Redesigning a nanobody against the gas vesicle protein GvpO

A tyrosine on a helix is the most distinctive feature of this binding site: a broad aromatic ring touched by two different loops of the binder. The target is GvpO, a gas vesicle protein from Bacillaceae, and the sequence used may be one domain of it. The binder is a nanobody, a single antibody domain that grips mainly with three loops, CDR1, CDR2 and CDR3. Every structure and every binding outcome below was computed, and none has been tested at the bench.

Target, GvpO: MKTEEIISTTKDYFREYLAPVHRITAITSRGKNWEVGVEVIEEKEYMKRYGRDQLIGTYLVRLDEDLEVTSFERTSLRKRTSTSIHGEEEAE

Starting nanobody: EVQLVESGGGLVQAGGSLGLSCSASGLGANLLPMGWYRQAPGKQREFVARIILSGITDYADTVKGRFTISRDNAKNTVYLQMNSLKPEDTAVYYCSSPLNPKTQYWGQGTLVTVSS

The predicted pose of the binder on its target:
């Protein structure tokens, strides 16, 4: 299915190029292209030993009709202890 | 489009150390993988080191233990610290950043010469 292929491709890209996906938050069709919302749990190396202050990065990822990643941007970066509700920067 | 500019190349004695830097600019450049390749005269360009957003690093076997790659996200700059340099490390060093398997950005290169 198209949606499953988009999810798999996005997860593979993040694992290889960025960081493992925590979850896929949205999949939106944009004509022949796709936009995918992605969350990543990011850890500061110093804090790994104590295992606490993790960060959550929210990303907007763009895929073309062949499901190749053409661009992405980090839309927010927040401490994990807070629930991130504001992944979109434009309207605020 | 990502632009990469290397600096720090020069002449150094065997056993010495040298630090290279690569400044990245352009949309999304601060999040892409960044790394180094090198090309010695008459040889093919070869992989040296790479760092990705998560902090995972990868090194060619020939440089492990001697070279260290690091990244300053605030400055959008990647560094290659080269220690215990050998004449075999003489090459033009290129900064590199892949967007996907088909698209890879390259700097113009910086020459490192290691004299015996």
């Amino acid at each position: 299915m198209k949606t499953e292929e988009i999810i798999s491709t996005t997860k593979d890209y993040f694992r290889e190029y960025l960081a493992p996906v925590h979850r896929i938050t949205a999949i939106t069709s944009r004509g022949k292209n796709w936009e995918v919302g992605v969350e990543v749990i990011e850890e500061k190396e110093y804090m790994k030993r104590y295992g606490r202050d993790q960060l959550i990065g929210t990303y907007l990822v763009r895929l073309d009709e062949d499901l190749e990643v053409t661009s992405f941007e980090r839309t927010s970066l927040r401490k994990r202890t807070s629930t991130s509700i504001h992944g979109e920067e434009e309207a605020e | 489009e990502v632009q990469l500019v290397e600096s720090g190349g020069g002449l150094v004695q065997a056993g010495g150390s040298l630090g290279l830097s690569c400044s990245a600019s352009g949309l999304g450049a601060n999040l892409l993988p960044m790394g180094w390749y090198r090309q010695a005269p008459g040889k093919q360009r070869e992989f040296v080191a790479r760092i990705i957003l998560s902090g995972i690093t990868d090194y060619a076997d020939t440089v492990k233990g001697r070279f260290t790659i690091s990244r300053d996200n605030a400055k959008n700059t990647v560094y290659l610290q080269m220690n215990s340099l050998k004449p075999e490390d003489t090459a033009v060093y290129y900064c590199s950043s892949p967007l996907n398997p088909k698209t890879q950005y390259w700097g113009q290169g910086t020459l490192v010469t290691v004299s015996s």

Residues are numbered sequentially along each chain, not by an antibody scheme. The tyrosine is the target's Tyr17, and in the starting model the binder's Pro33 (CDR1), Ile52 (CDR2) and Pro98 (CDR3) all lay against it. To one side, Leu31 and Leu32 of CDR1 covered the target's Phe72. CDR2 also reached the target's Glu16 and Leu18, while CDR3 met Tyr13, Glu68, Val69 and Thr70. In each trial, one or two replacements were made in the best design so far, called the reference, and the result was compared with it.

Trial 1. The I52L, I56D variant was thought to leave this binder less able to bind the target, so the starting design remained the reference. Both positions are in CDR2. Ile52 had rested against the target's Tyr17, while Ile56 had no steady partner. Neither new side chain settled into a reliable position. Leucine is as oily as isoleucine, whereas aspartate adds a negative charge, but the pair does not show which replacement mattered.

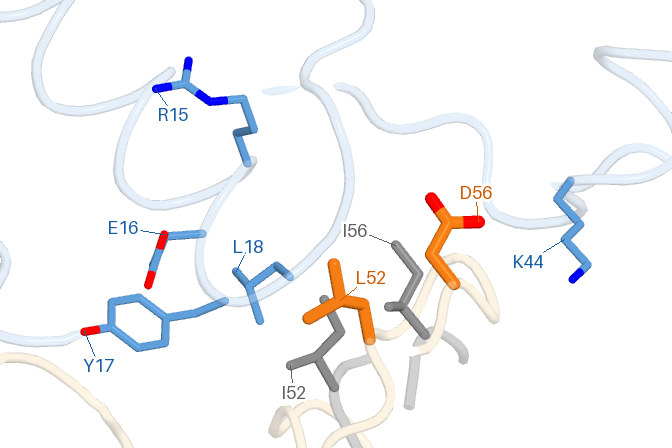
Close-up of I52L and I56D near the target's Glu16, Tyr17 and Leu18, with the old side chains in gray, the new ones in orange and the target's residues in blue. Here and below, any dashes link polar atoms that lie close in one sampled model; some don't hold up in repeat predictions, and the text doesn't count them.

Trial 2. After L99Y and N100R, the binder was predicted to show a loss in affinity relative to the reference, which was kept. In CDR3, Leu99 had given a backbone hydrogen bond to the target's Tyr13 and touched Thr70. The side chain of Asn100 had bonded to Glu68 and to the backbone of Val69. The model placed neither newcomer dependably. Both were larger than the residues they replaced, which may have disturbed a close fit.

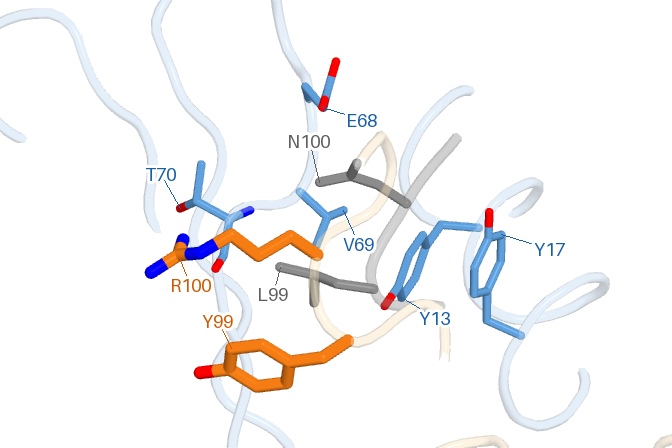
Close-up of L99Y and N100R, laid onto the earlier design's pose, near the target's Tyr13, Glu68, Val69 and Thr70.

Trial 3. For the I52N, L99V variant, binding to the target probably deteriorated, and the reference did not change. Ile52 had touched the target's Tyr17, and Leu99 had touched Thr70 while its backbone bonded to Tyr13. Neither asparagine nor valine took up a trustworthy position. Asparagine is polar where isoleucine was oily, a plausible handicap beside an aromatic ring, though the shorter valine could have contributed as well.

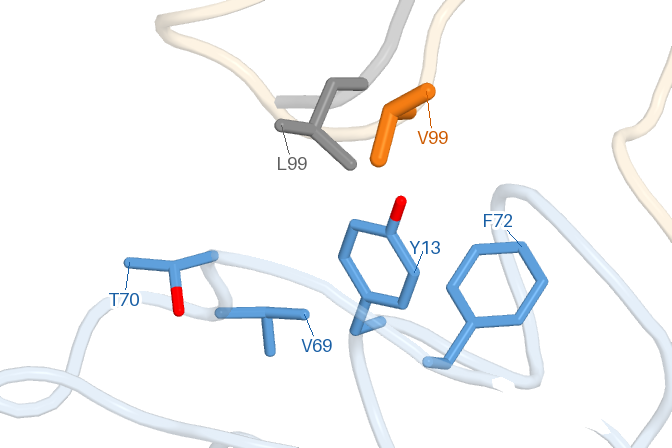
Close-up of L99V near the target's Tyr13, Val69, Thr70 and Phe72.

Trial 4. The sequence containing N100R and K102R was predicted to bind the target more loosely, so the reference was retained. Both CDR3 residues had served the target's Glu68: Asn100 by a hydrogen bond, Lys102 by a salt bridge. Asn100 also bonded to the backbone of Val69. The arginines had no well-defined placement. K102R preserved the positive charge, so charge alone probably does not account for the result, and the two effects cannot be separated.

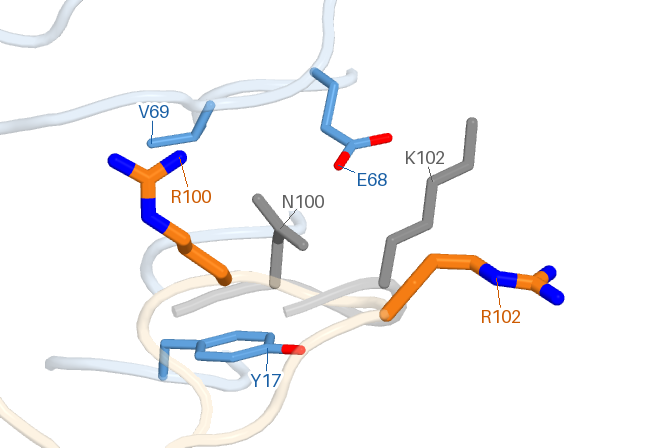
Close-up of N100R and K102R, laid onto the earlier design's pose, near the target's Glu68 and Val69.

Trial 5. L53F with S54A was worth a look, because it was predicted to impair binding to the target; the reference stood. In CDR2, Leu53 had touched the target's Leu18 and Tyr59. Ser54 had bonded to Leu18's backbone through both its own backbone and its side chain, and had lain against Ala19. The new residues could not be positioned with confidence. Alanine cannot make the serine side chain's hydrogen bond, a likely cost, but the phenylalanine may have added its own.

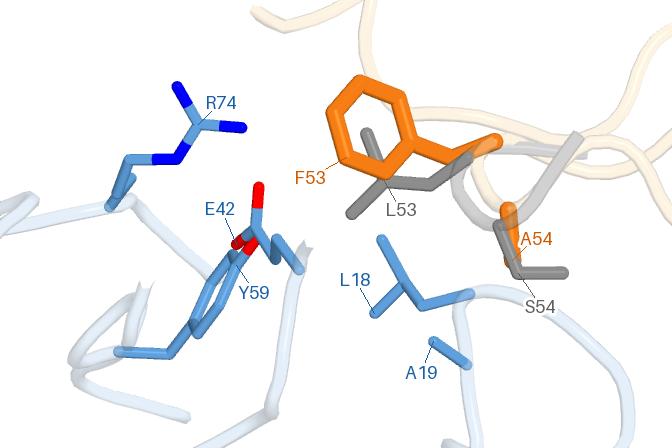
Close-up of L53F and S54A near the target's Leu18, Ala19 and Tyr59.

Trial 6. The likely effect of R50K with N100D was that binding got weaker, and the reference was unchanged. Arg50 in CDR2 had formed a salt bridge with the target's Glu16, and Asn100 in CDR3 had bonded to Glu68 and Val69's backbone. No firm position emerged for either replacement. Lysine keeps the positive charge, whereas aspartate places a negative charge near the negative Glu68, so repulsion there is a reasonable suspicion, not a demonstrated cause.

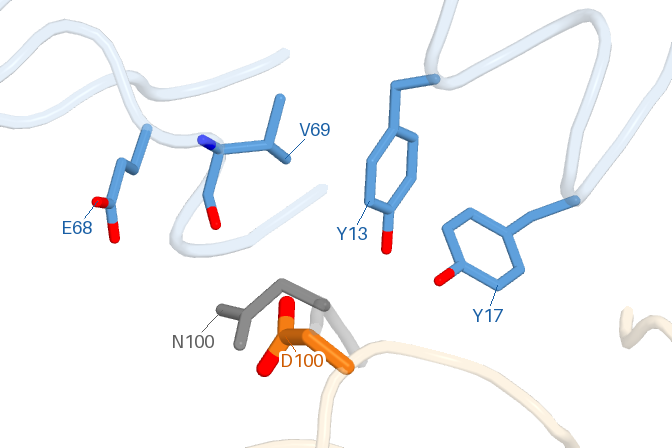
Close-up of N100D near the target's Glu68 and Val69.

Trial 7. The R50F, L99F variant was thought to leave this binder less able to bind the target, and the reference was carried on. Arg50 had paired with the target's Glu16, while Leu99 had touched Thr70 and bonded to Tyr13 through its backbone. Both phenylalanines were left without a dependable placement. An uncharged ring cannot form a salt bridge with Glu16, which probably hurt, although L99F was changed at the same time.

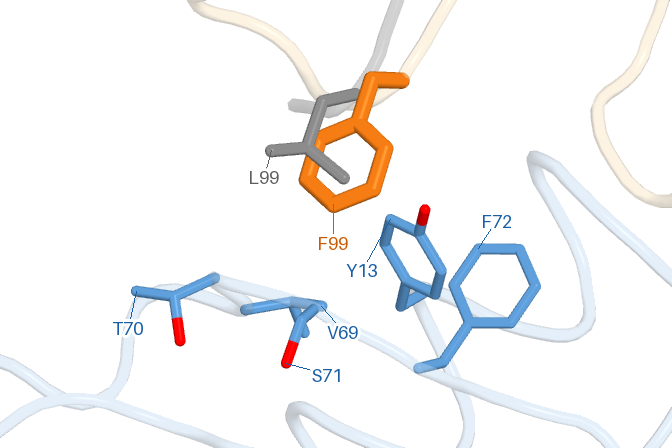
Close-up of L99F near the target's Tyr13, Thr70 and Phe72.

Trial 8. After P33W, the binder was predicted to show a loss in affinity relative to the reference, which stayed in place. Pro33, in CDR1, had lain against the target's Tyr17. Tryptophan could in principle offer that ring a broad aromatic surface, but the model found no reliable position for it. Its bulk is the likeliest difficulty, since proline is far smaller. This was a lone replacement, so the predicted loss belongs to it.

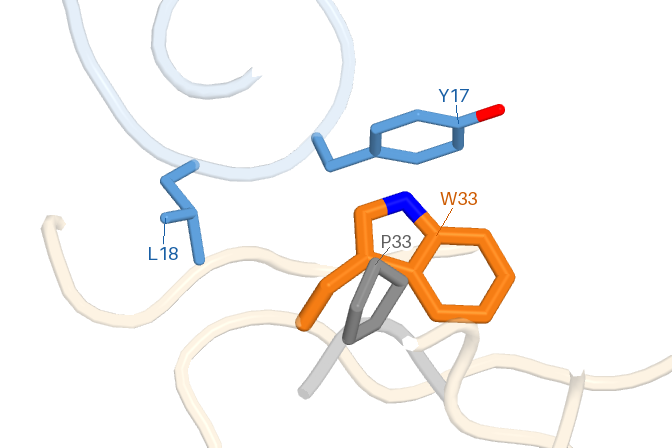
Close-up of P33W near the target's Tyr17 and Leu18.

Trial 9. For the L53D variant, binding to the target probably deteriorated, and the reference held. Leu53, in CDR2, had offered an oily side chain to the target's Leu18 and Tyr59. The aspartate was not confidently placed. A negative charge is a poor substitute for an oily group next to leucine, which probably explains the loss. Here, too, nothing else was altered.

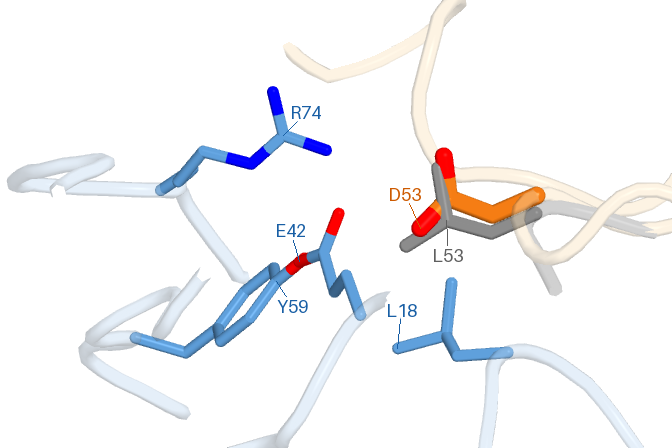
Close-up of L53D, laid onto the earlier design's pose, near the target's Leu18 and Tyr59.

Trial 10. The sequence containing P33T was predicted to bind the target more loosely, leaving the reference as it was. The same CDR1 proline had touched the target's Tyr17, and threonine did not find a clear position in its place. Threonine is not bulky, so size cannot be the whole story at this position. Its polar hydroxyl may suit the spot less well than proline's compact, nonpolar ring.

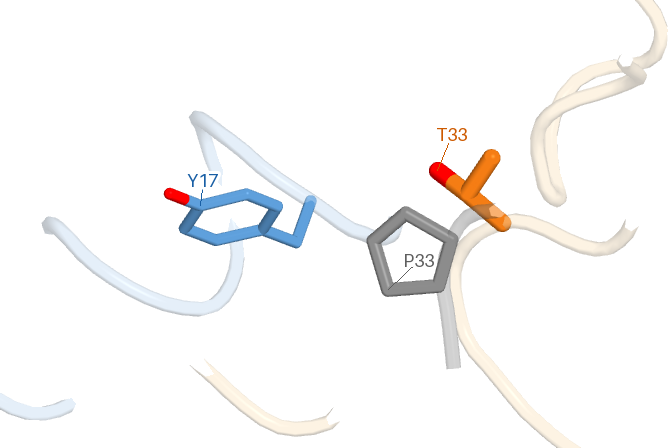
Close-up of P33T near the target's Tyr17.

Trial 11. I52R was worth a look, because it was predicted to impair binding to the target; the reference was not replaced. Ile52 had rested against the target's Tyr17 from CDR2. The arginine's position remained uncertain. It is longer than isoleucine and charged, and either property could have spoiled this oily contact. As the only replacement, it ties the predicted loss directly to position 52.

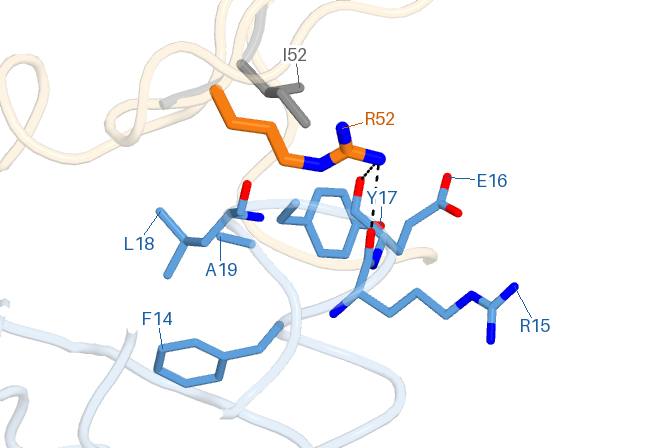
Close-up of I52R near the target's Glu16, Tyr17 and Leu18.

Trial 12. The likely effect of G28L was that binding got much stronger, and this variant became the new reference. Gly28, in CDR1, has no side chain and had made no steady contact with the target. Leu28 lay against the target's Phe72, joining Leu31 and Leu32 there. The added oily surface is the probable source of the gain, and no second replacement clouds the reading.

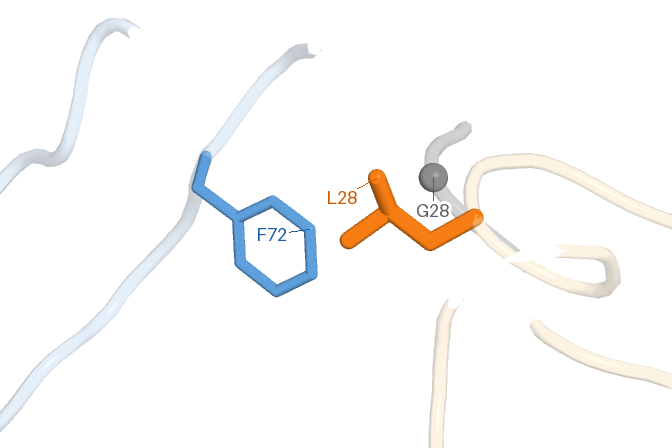
Close-up of G28L near the target's Phe72.

Trial 13. The I52T, L53F variant was thought to leave this binder far less able to bind the target, so the G28L design remained the reference. In that design, Ile52 touched the target's Tyr17 and Leu53 touched Leu18. Neither replacement gained a secure position. Threonine is more polar than isoleucine, which may have weakened the contact with Tyr17, but L53F could equally have been responsible.

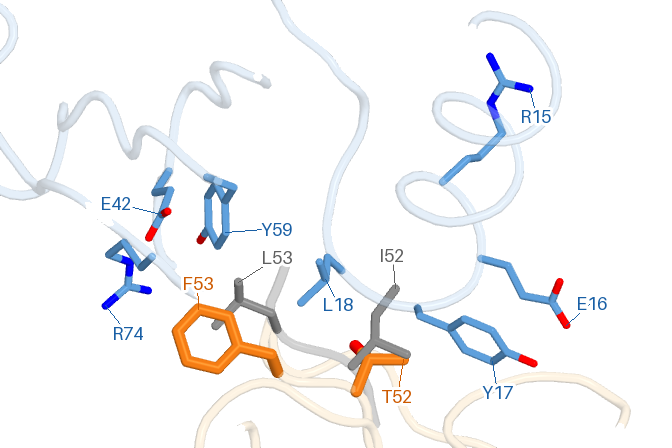
Close-up of I52T and L53F near the target's Tyr17, Leu18 and Tyr59.

Trial 14. After L32I and L53Y, the binder was predicted to show a large loss in affinity relative to the reference, which was kept. Ile32 still touched the target's Phe72. Tyr53 kept Leu18 and added hydrogen bonds to Glu42 and Arg74, and Ile52 gained a contact with Glu16. Against that, Asn100 lost its contacts with Glu68. That loss may have contributed, but the contacts do not fully explain so large a drop.

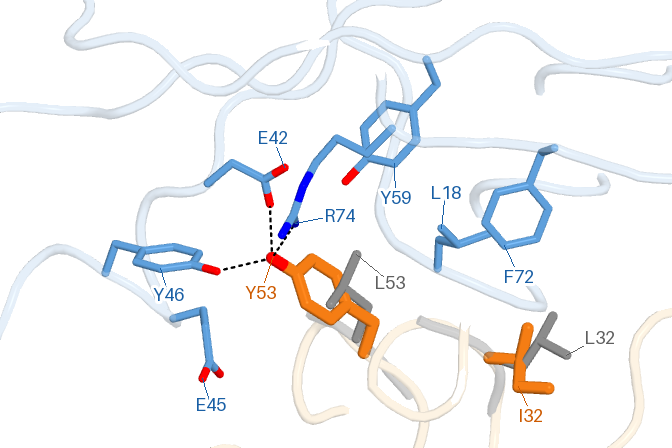
Close-up of L32I and L53Y near the target's Leu18, Glu42, Phe72 and Arg74.

Trial 15. For the P98A, K102H variant, binding to the target probably improved, and it became the reference. In CDR3, Ala98 kept only a slight touch on the target's Tyr17, where Pro98 had lain against it. His102 exchanged lysine's salt bridge with Glu68 for a hydrogen bond. Leu99 gained contact with Thr70, while Arg50 lost its salt bridge with Glu16 and Asn100 its hydrogen bond to Glu68. This tally does not explain the gain, nor does it show which replacement brought it.

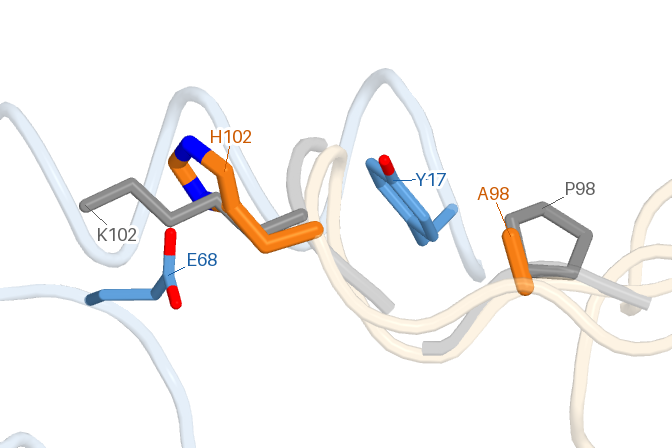
Close-up of P98A and K102H near the target's Tyr17 and Glu68.

Trial 16. The sequence containing S54Y and L99E was predicted to bind the target far more loosely, so the reference was preserved. Ser54 had bonded twice to Leu18's backbone and touched Ala19. Leu99 had touched the target's Thr70 and Phe72, with its backbone bonded to Tyr13. The new side chains were not reliably located. Glutamate's charge is a likely misfit beside Phe72, but the much larger tyrosine at position 54 may also have done harm.

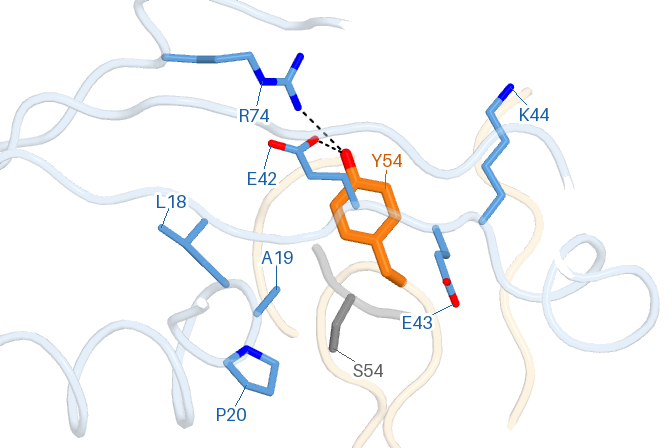
Close-up of S54Y near the target's Leu18, Ala19 and Pro20.

Trial 17. L31F was worth a look, because it was not predicted to move binding to the target appreciably; the reference stayed. Leu31, in CDR1, had touched the target's Phe72 and Arg74. Phe31 kept both and added Tyr59. Leucine and phenylalanine are both oily, which probably explains why the exchange was tolerated. The extra contact brought no clear predicted benefit.

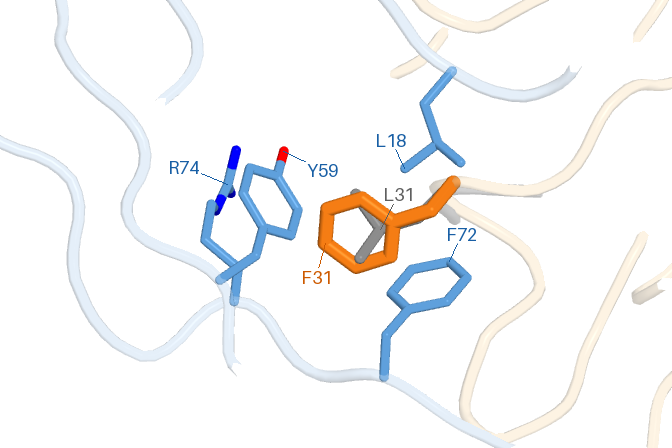
Close-up of L31F near the target's Tyr59, Phe72 and Arg74.

Trial 18. The likely effect of P33S with R50Y was that binding got much weaker, and the reference was again retained. Pro33 had touched the target's Tyr17, and the side chain of Arg50 had bonded to Glu16's backbone. Neither serine nor tyrosine settled convincingly. Serine is small but polar, as threonine was at the same position, so it may have been a poor match for Tyr17. R50Y could also share the blame.

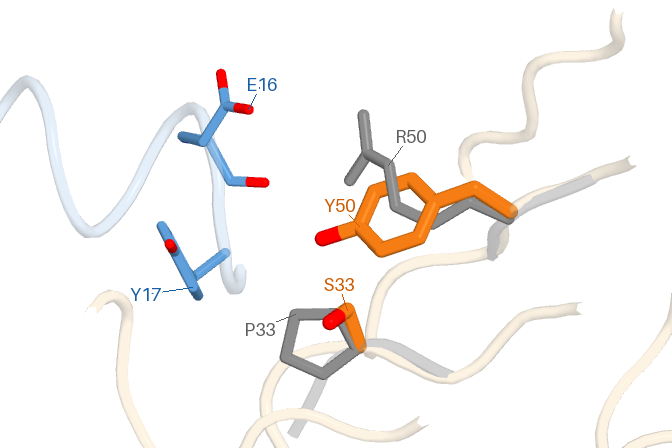
Close-up of P33S and R50Y, laid onto the earlier design's pose, near the target's Glu16 and Tyr17.

The best design overall was therefore the one from trial 15, carrying G28L, P98A and K102H. It was predicted to bind far better than the starting nanobody, though its modeled interface earned only moderate confidence.

Final nanobody: EVQLVESGGGLVQAGGSLGLSCSASGLLANLLPMGWYRQAPGKQREFVARIILSGITDYADTVKGRFTISRDNAKNTVYLQMNSLKPEDTAVYYCSSALNPHTQYWGQGTLVTVSS

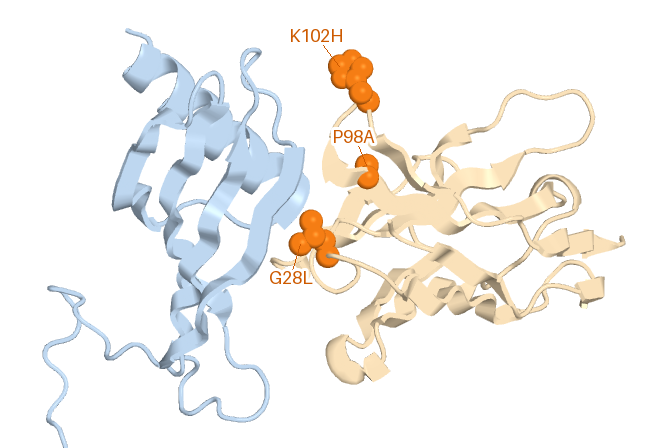
The whole final complex, with the target in pale blue, the binder in pale orange and the side chains that differ from the start shown as orange spheres.

What does this target want from a binder? The predictions favor an oily CDR1 patch over the target's Phe72. Leucine at position 28 gave the clearest gain, and position 31 accepted either leucine or phenylalanine. Leucine at 32 is the safe choice, since isoleucine was tried only alongside L53Y.

Around the target's Tyr17, the predictions favor compact, nonpolar residues: proline at 33 and isoleucine at 52. Tryptophan and threonine each lowered predicted binding on their own at 33, as did arginine at 52. Next to them, leucine at 53 suits the target's Leu18, and a negative charge there is best avoided. Aromatic residues at 53 fared poorly, but only in pairs.

Other positions call for more caution, because their replacements always came in twos. The predictions favor keeping serine at 54 for Leu18's backbone, arginine at 50 for Glu16, leucine at 99 beside Thr70 and Phe72, and asparagine at 100 for Val69's backbone and Glu68. At 102, histidine can serve Glu68 by a hydrogen bond in place of lysine's salt bridge, although its benefit was never separated from that of alanine at 98.

The broader lesson is to fill an empty spot beside an oily target residue before disturbing contacts that already work, and not to judge a replacement by its number of contacts alone.